# Fitting a nanobody to the surface of ribonuclease VapC

This site on the bacterial ribonuclease VapC mixes leucines, prolines and aromatic rings with charged side chains and exposed backbone. A binder has to cover the nonpolar surface without leaving polar groups cut off from water and short of a partner. Here the binder is a nanobody, and each mutant is compared with the template, the best design so far. All structures, and the effect of every mutation, are computed predictions rather than measurements.

Target sequence: MVWPDAREPCLLERFRAHSPLELALCSIVRAELLWGARNSRRVAENVERVRLFAEPLSSLPFDDDCAEHYSVIRADLAARGTPIGPNDTLIAAIALATNAVLVTRNQREFQRVENLQIEHW

Starting nanobody: QVQLQESGGGLVQPGGSLRLSCAASGFTIEHALMSWVRQAPGEGREWVSSILVAVSIAYYADSVKGRFTIARDNVKNTLYLLMDSLKSDDTAVYYCARISASRGGSDSWGQGTQVTVSS

This is the structural model for those sequences.
Amino acid sequence: MVWPDAREPCLLERFRAHSPLELALCSIVRAELLWGARNSRRVAENVERVRLFAEPLSSLPFDDDCAEHYSVIRADLAARGTPIGPNDTLIAAIALATNAVLVTRNQREFQRVENLQIEHW
Amino acid sequence: QVQLQESGGGLVQPGGSLRLSCAASGFTIEHALMSWVRQAPGEGREWVSSILVAVSIAYYADSVKGRFTIARDNVKNTLYLLMDSLKSDDTAVYYCARISASRGGSDSWGQGTQVTVSS
């Protein structure tokens, strides 16, 4: 699937004890995909494609727990002089707060975040 | 109406191979999270493999990793499970499923196909 005016989506995955695979799309990534769709030549068609893609996935928001993780991530990256994009920091915070593995094709910046589990796809 | 029909099961010797098929109608698998789940006699259902078809990301239970491959043909709207190096522990009814996480959505399941691995 080609994502107009947006980078390849990343996903969050979890395996709970005695539970099946859970795949999630966090709200930040959903926002990026919807922005790309609305900035495209075929707005209605591409918004529908994003909605269809997201339908089988859980949704994980950025909440106050994520804000705690965000503050630690941002402080650490700033102290090391290795900042990452602002949306990537929010995404990483959600992944850490939910104890999820981040699945991405663009792991370059995410690798800078301590304790973040990353799988390439 | 969503329908899933599995086929390709059968009796096979240990070490053998099978290819299961799941023909889907009433929706396009390209936009779905498609799964294989199995149930051995007297056991609960055990997740085997899933594929998020739109981006071709596949996942496998540890018990089948390296031996099973989930695949699809979007033109035929069909999901596959390629099973190699079969063991007696793989004996089960194998179900194809469409999993929905959306509120108000529902999971859809096929009738299942029997796989029996015995010497």

Residues are numbered sequentially along each chain, not by an antibody scheme.

## 1. A101I

Binder A101, in CDR3, rests against target P56 and L57. With isoleucine here, predicted affinity is lower, and the template keeps alanine. The mutant has no reliable placement on the target, so its contacts are unknown. One possibility is that a side chain branched at the beta carbon fits poorly so near the target's backbone.

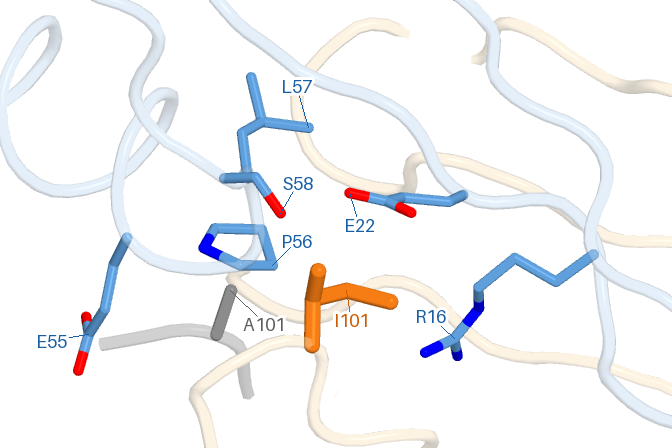
A101I is shown with the old side chain in gray, the new one in orange, and target residues including E22, P56, L57 and S58 in blue. In every panel, a dashed line is a polar contact in that particular model; the text follows the consensus of the predictions, so the two can differ.

## 2. L33I

In CDR1, binder L33 lies against target P56. Isoleucine leaves computed binding essentially unchanged, and leucine stays. The new side chain keeps target P56 and adds L23, while binder W47 loses target F15 and L21 and binder A54 loses its packing against target M1. Either aliphatic shape seems acceptable here.

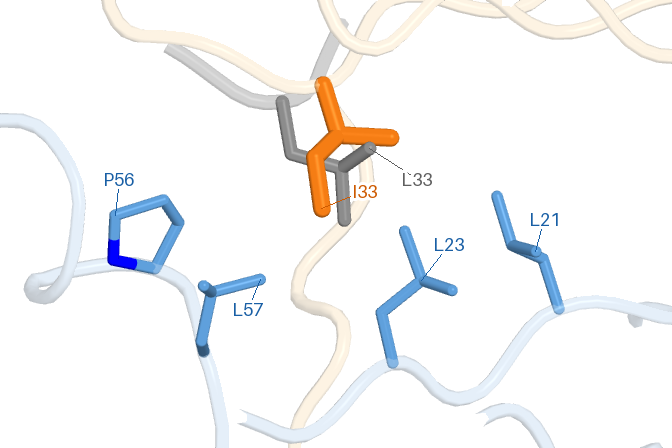
L33I is shown beside target L21, L23, P56 and L57.

## 3. L52N

Binder L52, in CDR2, contacts target F53 and L57. The modelled interface deteriorates with asparagine, and the mutation is dropped. No dependable binding geometry emerges. Asparagine branches much as leucine does, but its amide is probably costly to bury against these nonpolar side chains.

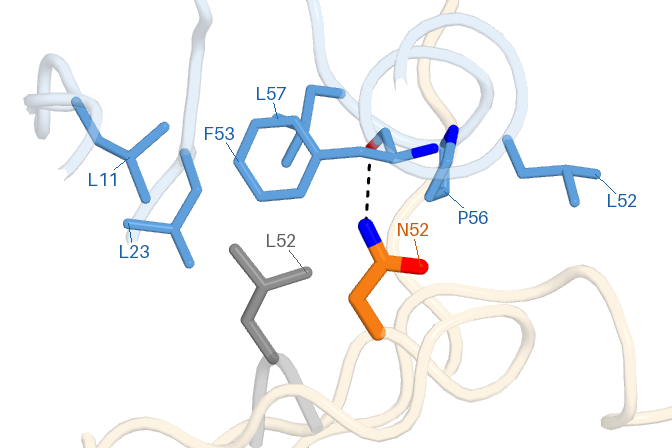
Binder L52N is shown among target L11, L23, F53 and L57.

## 4. A32R

Binder A32, in CDR1, only grazes target P56. Arginine is expected to reduce affinity, so alanine remains. The mutant's position on the target is uncertain. A residue that makes little contact may still have little room, and a long, charged side chain could disturb the loop or obstruct its approach.

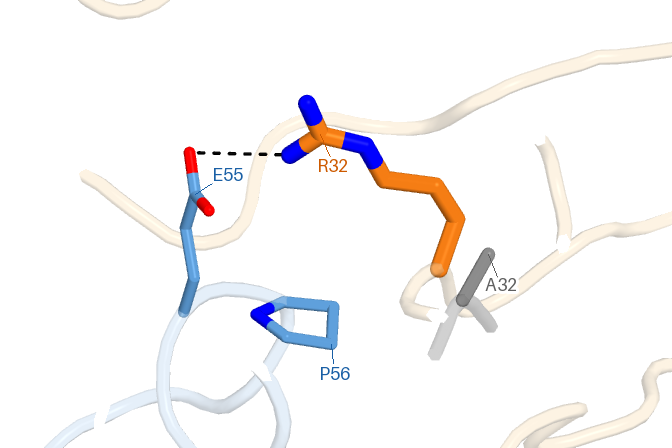
A32R is shown near target E55 and P56.

## 5. L52P

This mutant puts proline in place of binder L52, the leucine against target F53 and L57. Computed binding goes down, and the template is unchanged. The complex is too uncertain to read contacts from. Proline lacks leucine's reach and restricts the backbone, either of which could spoil the fit of CDR2.

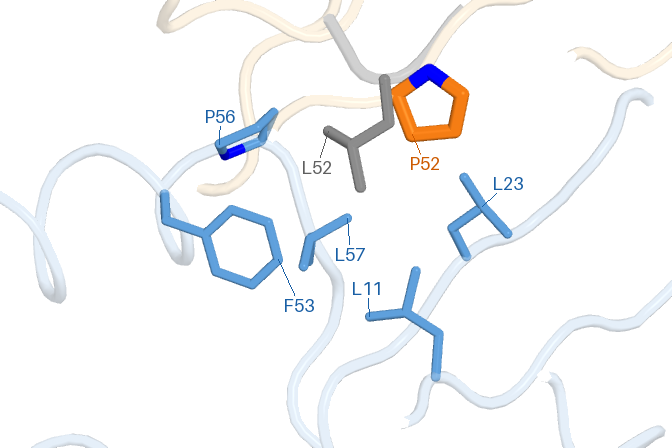
Binder L52P is laid onto the template's pose, with target L11, L23, F53, P56 and L57.

## 6. G105E

Binder G105, in CDR3, makes no consistent contact with VapC. Predicted affinity is about the same with glutamate, which is not carried forward. It finds no lasting partner either, suggesting that this position lies outside the interface. Elsewhere, binder L33 trades target P56 for L23, and binder A54 loses its packing against target M1 and F53.

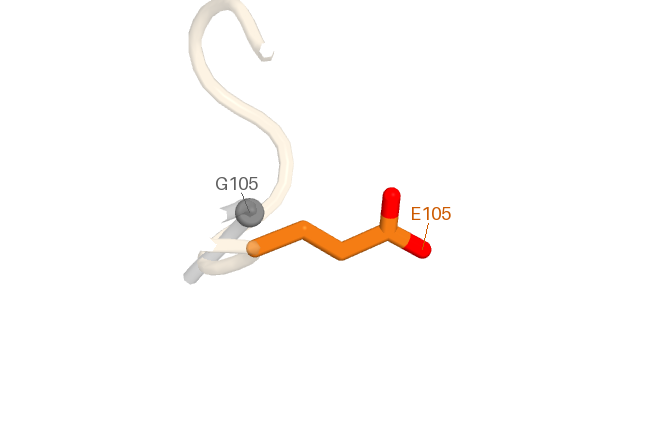
G105E is shown with the template laid onto the mutant's pose and no target residue near enough to draw.

## 7. V55Y

Binder V55, in CDR2, touches two aromatic residues, target F53 and W121. With tyrosine, predicted affinity is lower, and valine is retained. The mutant does not settle into a clear binding mode. Aromatic rings often pack well together, but this one may be too long and rigid for the space available.

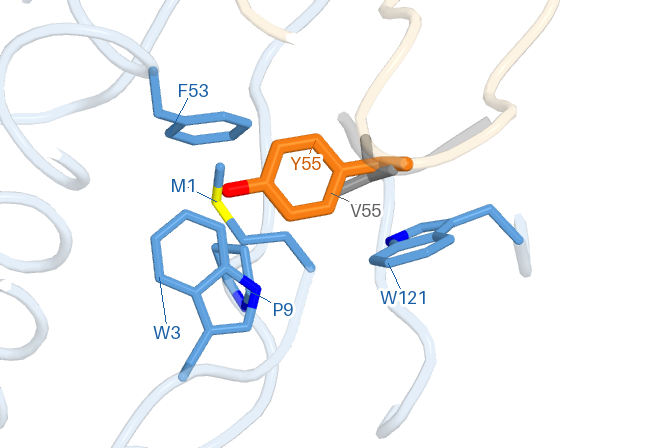
V55Y is superimposed on the template's pose, near target M1, W3, P9, F53 and W121.

## 8. H31Y

Binder H31, in CDR1, leans on L52 in a target helix. The modelled interface improves with tyrosine, and this mutant becomes the template.

Binder Y31 keeps target L52, extends to M1, R49 and F53, and forms a hydrogen bond with R49. Its larger ring plausibly covers more of the helix, while its hydroxyl suits a polar edge. Other contacts shift too: binder L33 gains target L23, binder L52 gains target L11, and binder W47 loses target F15.

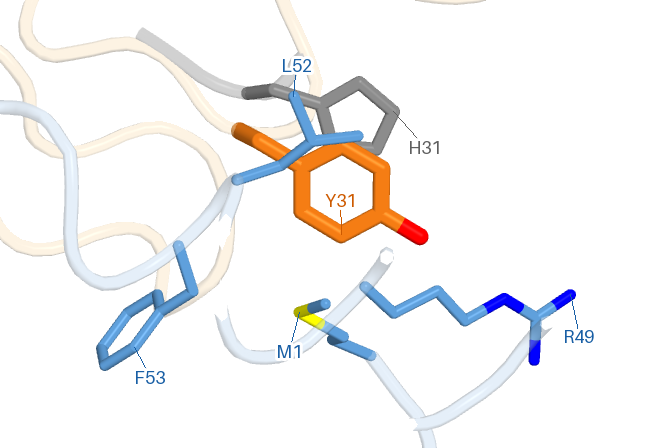
H31Y is shown with target M1, R49, L52 and F53.

## 9. L33D

In the new template, binder L33 touches target L23 and P56. Aspartate sends computed binding sharply down, so leucine stays. No trustworthy arrangement of the complex is found. The likely cost is twofold: nonpolar packing is lost, and a carboxylate faces side chains that cannot compensate for its charge.

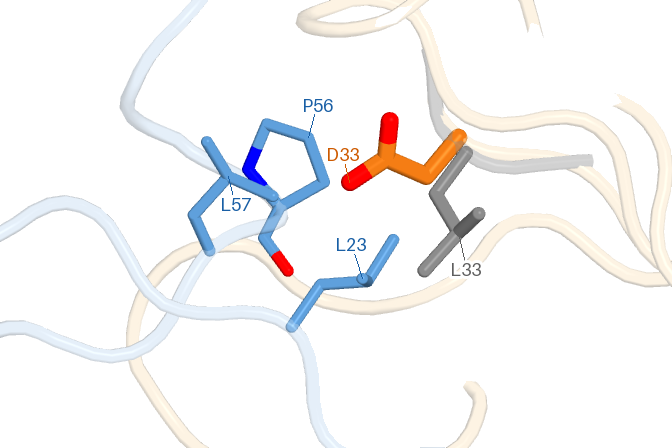
L33D is laid onto the template's pose beside target L23, P56 and L57.

## 10. A32V

Valine now replaces binder A32, which only brushes target P56. Predicted affinity is much lower, and the mutation is discarded. Again the nanobody cannot be placed with confidence. Since both arginine and the uncharged valine fare poorly, size seems a better explanation than charge, perhaps because CDR1 needs a small residue here to hold its shape.

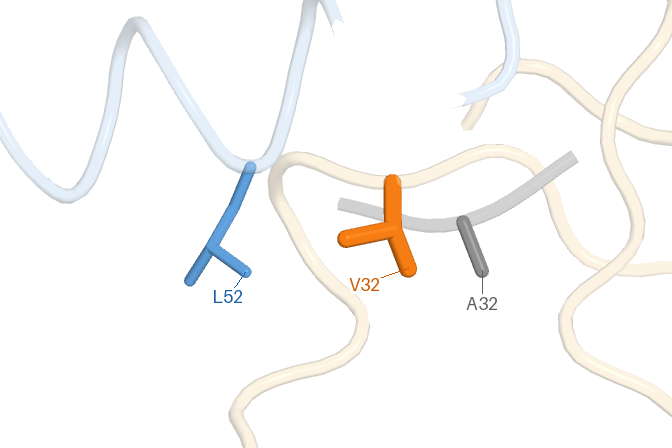
A32V is shown with target L52.

## 11. I57H

Binder I57, in CDR2, sits against target W121. Histidine makes no appreciable difference to computed binding, and the template keeps isoleucine. The ring retains target W121 and reaches V103, while binder A101 picks up target S58. The added packing may be offset by the cost of partly burying a polar ring.

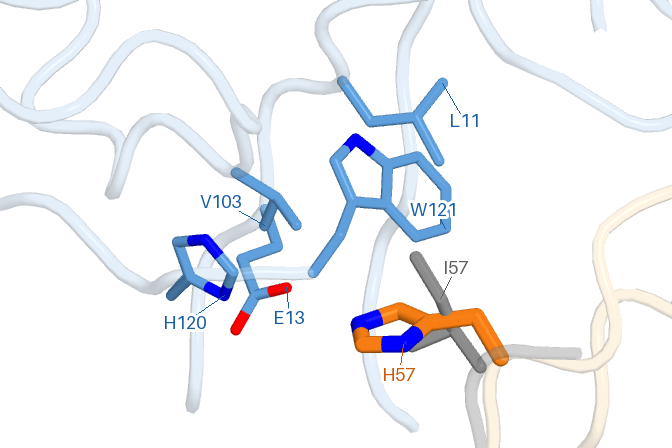
Binder I57H is shown near target L11, E13, V103 and W121.

## 12. A101N

Binder A101 now contacts target L57 and shares a backbone hydrogen bond with target P56. Asparagine is expected to enhance affinity, and it joins Y31 in the template.

Binder N101 preserves both interactions and adds packing and a backbone hydrogen bond to target S58. Meanwhile binder L33 loses target L23, and binder L52 loses target L11. Unlike isoleucine, asparagine is unbranched at the beta carbon, so it may extend along the target without crowding the paired backbones. That comparison is tentative, because the two mutations are made on different templates.

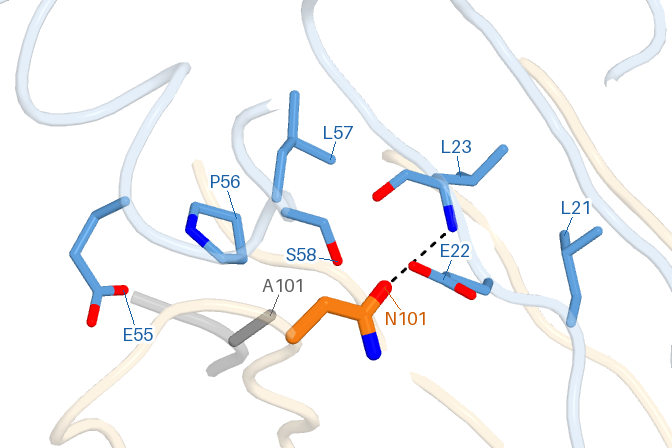
A101N is shown among target E22, L23, P56, L57 and S58.

## 13. L52H

At this stage binder L52 nestles against target L23, F53 and L57. Histidine lowers predicted affinity and is not kept. It still touches target L23 and F53 but loses L57, although binder A54 gains target M1 and binder I57 gains target V103. Together with asparagine and proline, this suggests that the patch needs both the nonpolar character and the shape of leucine.

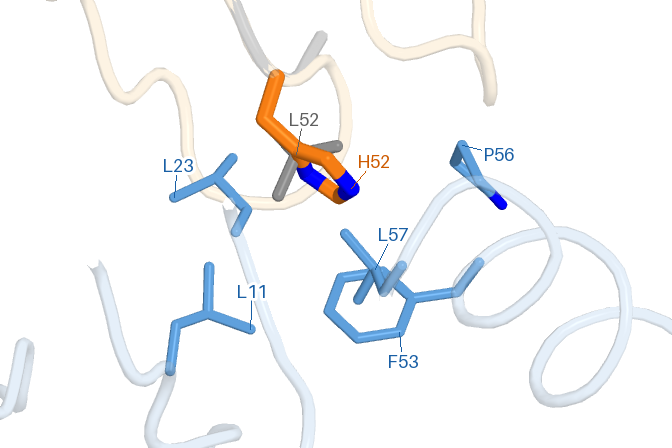
Binder L52H is shown with target L11, L23, F53, P56 and L57.

## 14. V55I

Binder V55 still lies against target F53 and W121. Computed binding goes up with isoleucine, which enters the template. The side chain has the same packing partners, so their identity does not explain the gain. One extra carbon may fill the space by the two rings more snugly, where tyrosine is presumably too bulky.

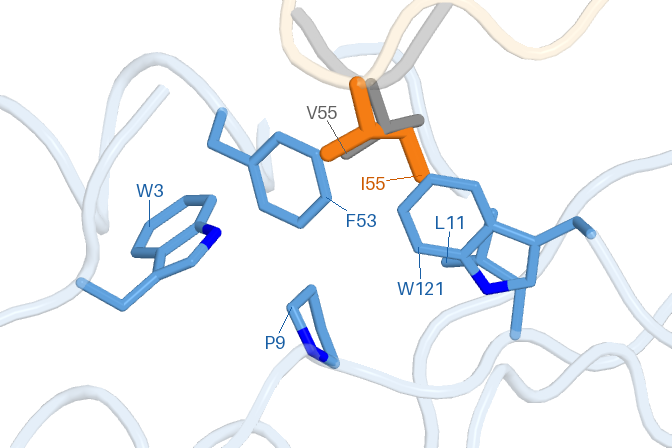
V55I is shown beside target W3, P9, L11, F53 and W121.

## 15. I57L

Here leucine replaces its isomer, binder I57, which contacts target W121. The modelled interface improves, and the mutation is carried forward. Binder L57 touches target V103 as well as W121. Histidine also reaches V103 without a predicted benefit, so the advantage probably lies in meeting that surface with a nonpolar side chain of suitable shape.

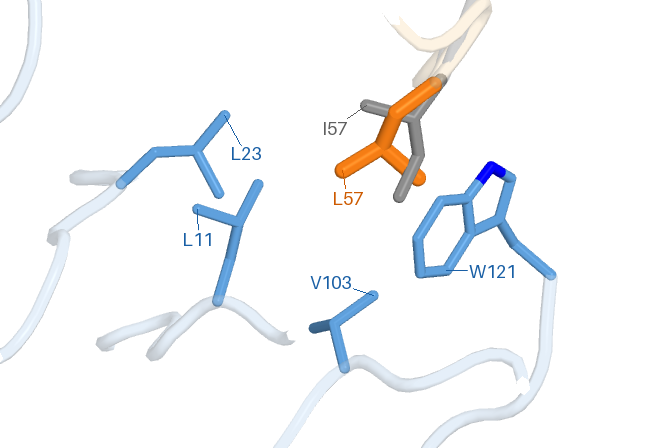
Binder I57L is shown with target L11, L23, V103 and W121.

## 16. N101L

In the current template, binder N101 lies against target E22 and L57 and hydrogen bonds to the backbone of target L23. Its own backbone bonds to target P56 and S58. With leucine, predicted affinity holds about level, so asparagine stays.

Binder L101 packs against target E22, L23 and L57 and keeps the backbone bond to P56, but the bonds to L23 and S58 disappear. Nonpolar packing may make up for them. Leucine and asparagine both branch one carbon farther out than isoleucine, which suggests that shape matters more than polarity here.

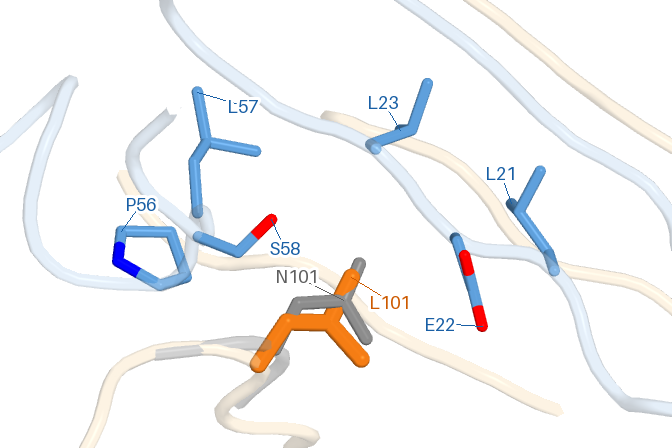
N101L is shown among target E22, L23, P56, L57 and S58.

## The final design

The best design overall is mutant 15, which carries H31Y, V55I, I57L and A101N. Its predicted affinity is much higher than that of the starting nanobody, and its interface is modelled with confidence.

Final sequence: QVQLQESGGGLVQPGGSLRLSCAASGFTIEYALMSWVRQAPGEGREWVSSILVAISLAYYADSVKGRFTIARDNVKNTLYLLMDSLKSDDTAVYYCARISNSRGGSDSWGQGTQVTVSS

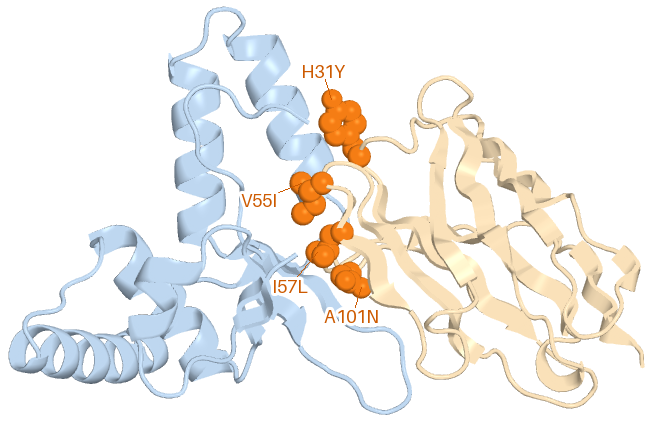
The final complex is shown with VapC in pale blue, the nanobody in pale orange, and the side chains that differ from the start as orange spheres.

## What this target wants from a binder

The predictions favor a closely fitted aliphatic core in CDR2. Binder L52 covers target L23, F53 and L57, binder I55 meets target F53 and W121, and binder L57 meets target V103 and W121. In CDR1 they favor tyrosine at 31, spread over target M1, R49, L52 and F53, together with alanine at 32 and leucine or isoleucine at 33 against target P56.

Modelled hydrogen bonds border this core. Binder A54 bonds to the backbone of target M1, binder S102 to that of target E55, and binder Y59 to target E13, though none of these binder positions is varied here. Binder position 101 pairs with the backbone of target P56 and accepts asparagine or leucine about equally, while position 105 tolerates glutamate.

The predictions argue against polar residues or proline at binder position 52, aspartate at 33, added bulk at 32, a ring as large as tyrosine at 55, and probably beta branching at 101. They favor nonpolar side chains sized to the hydrophobic surface, with polar groups placed where the target offers a partner.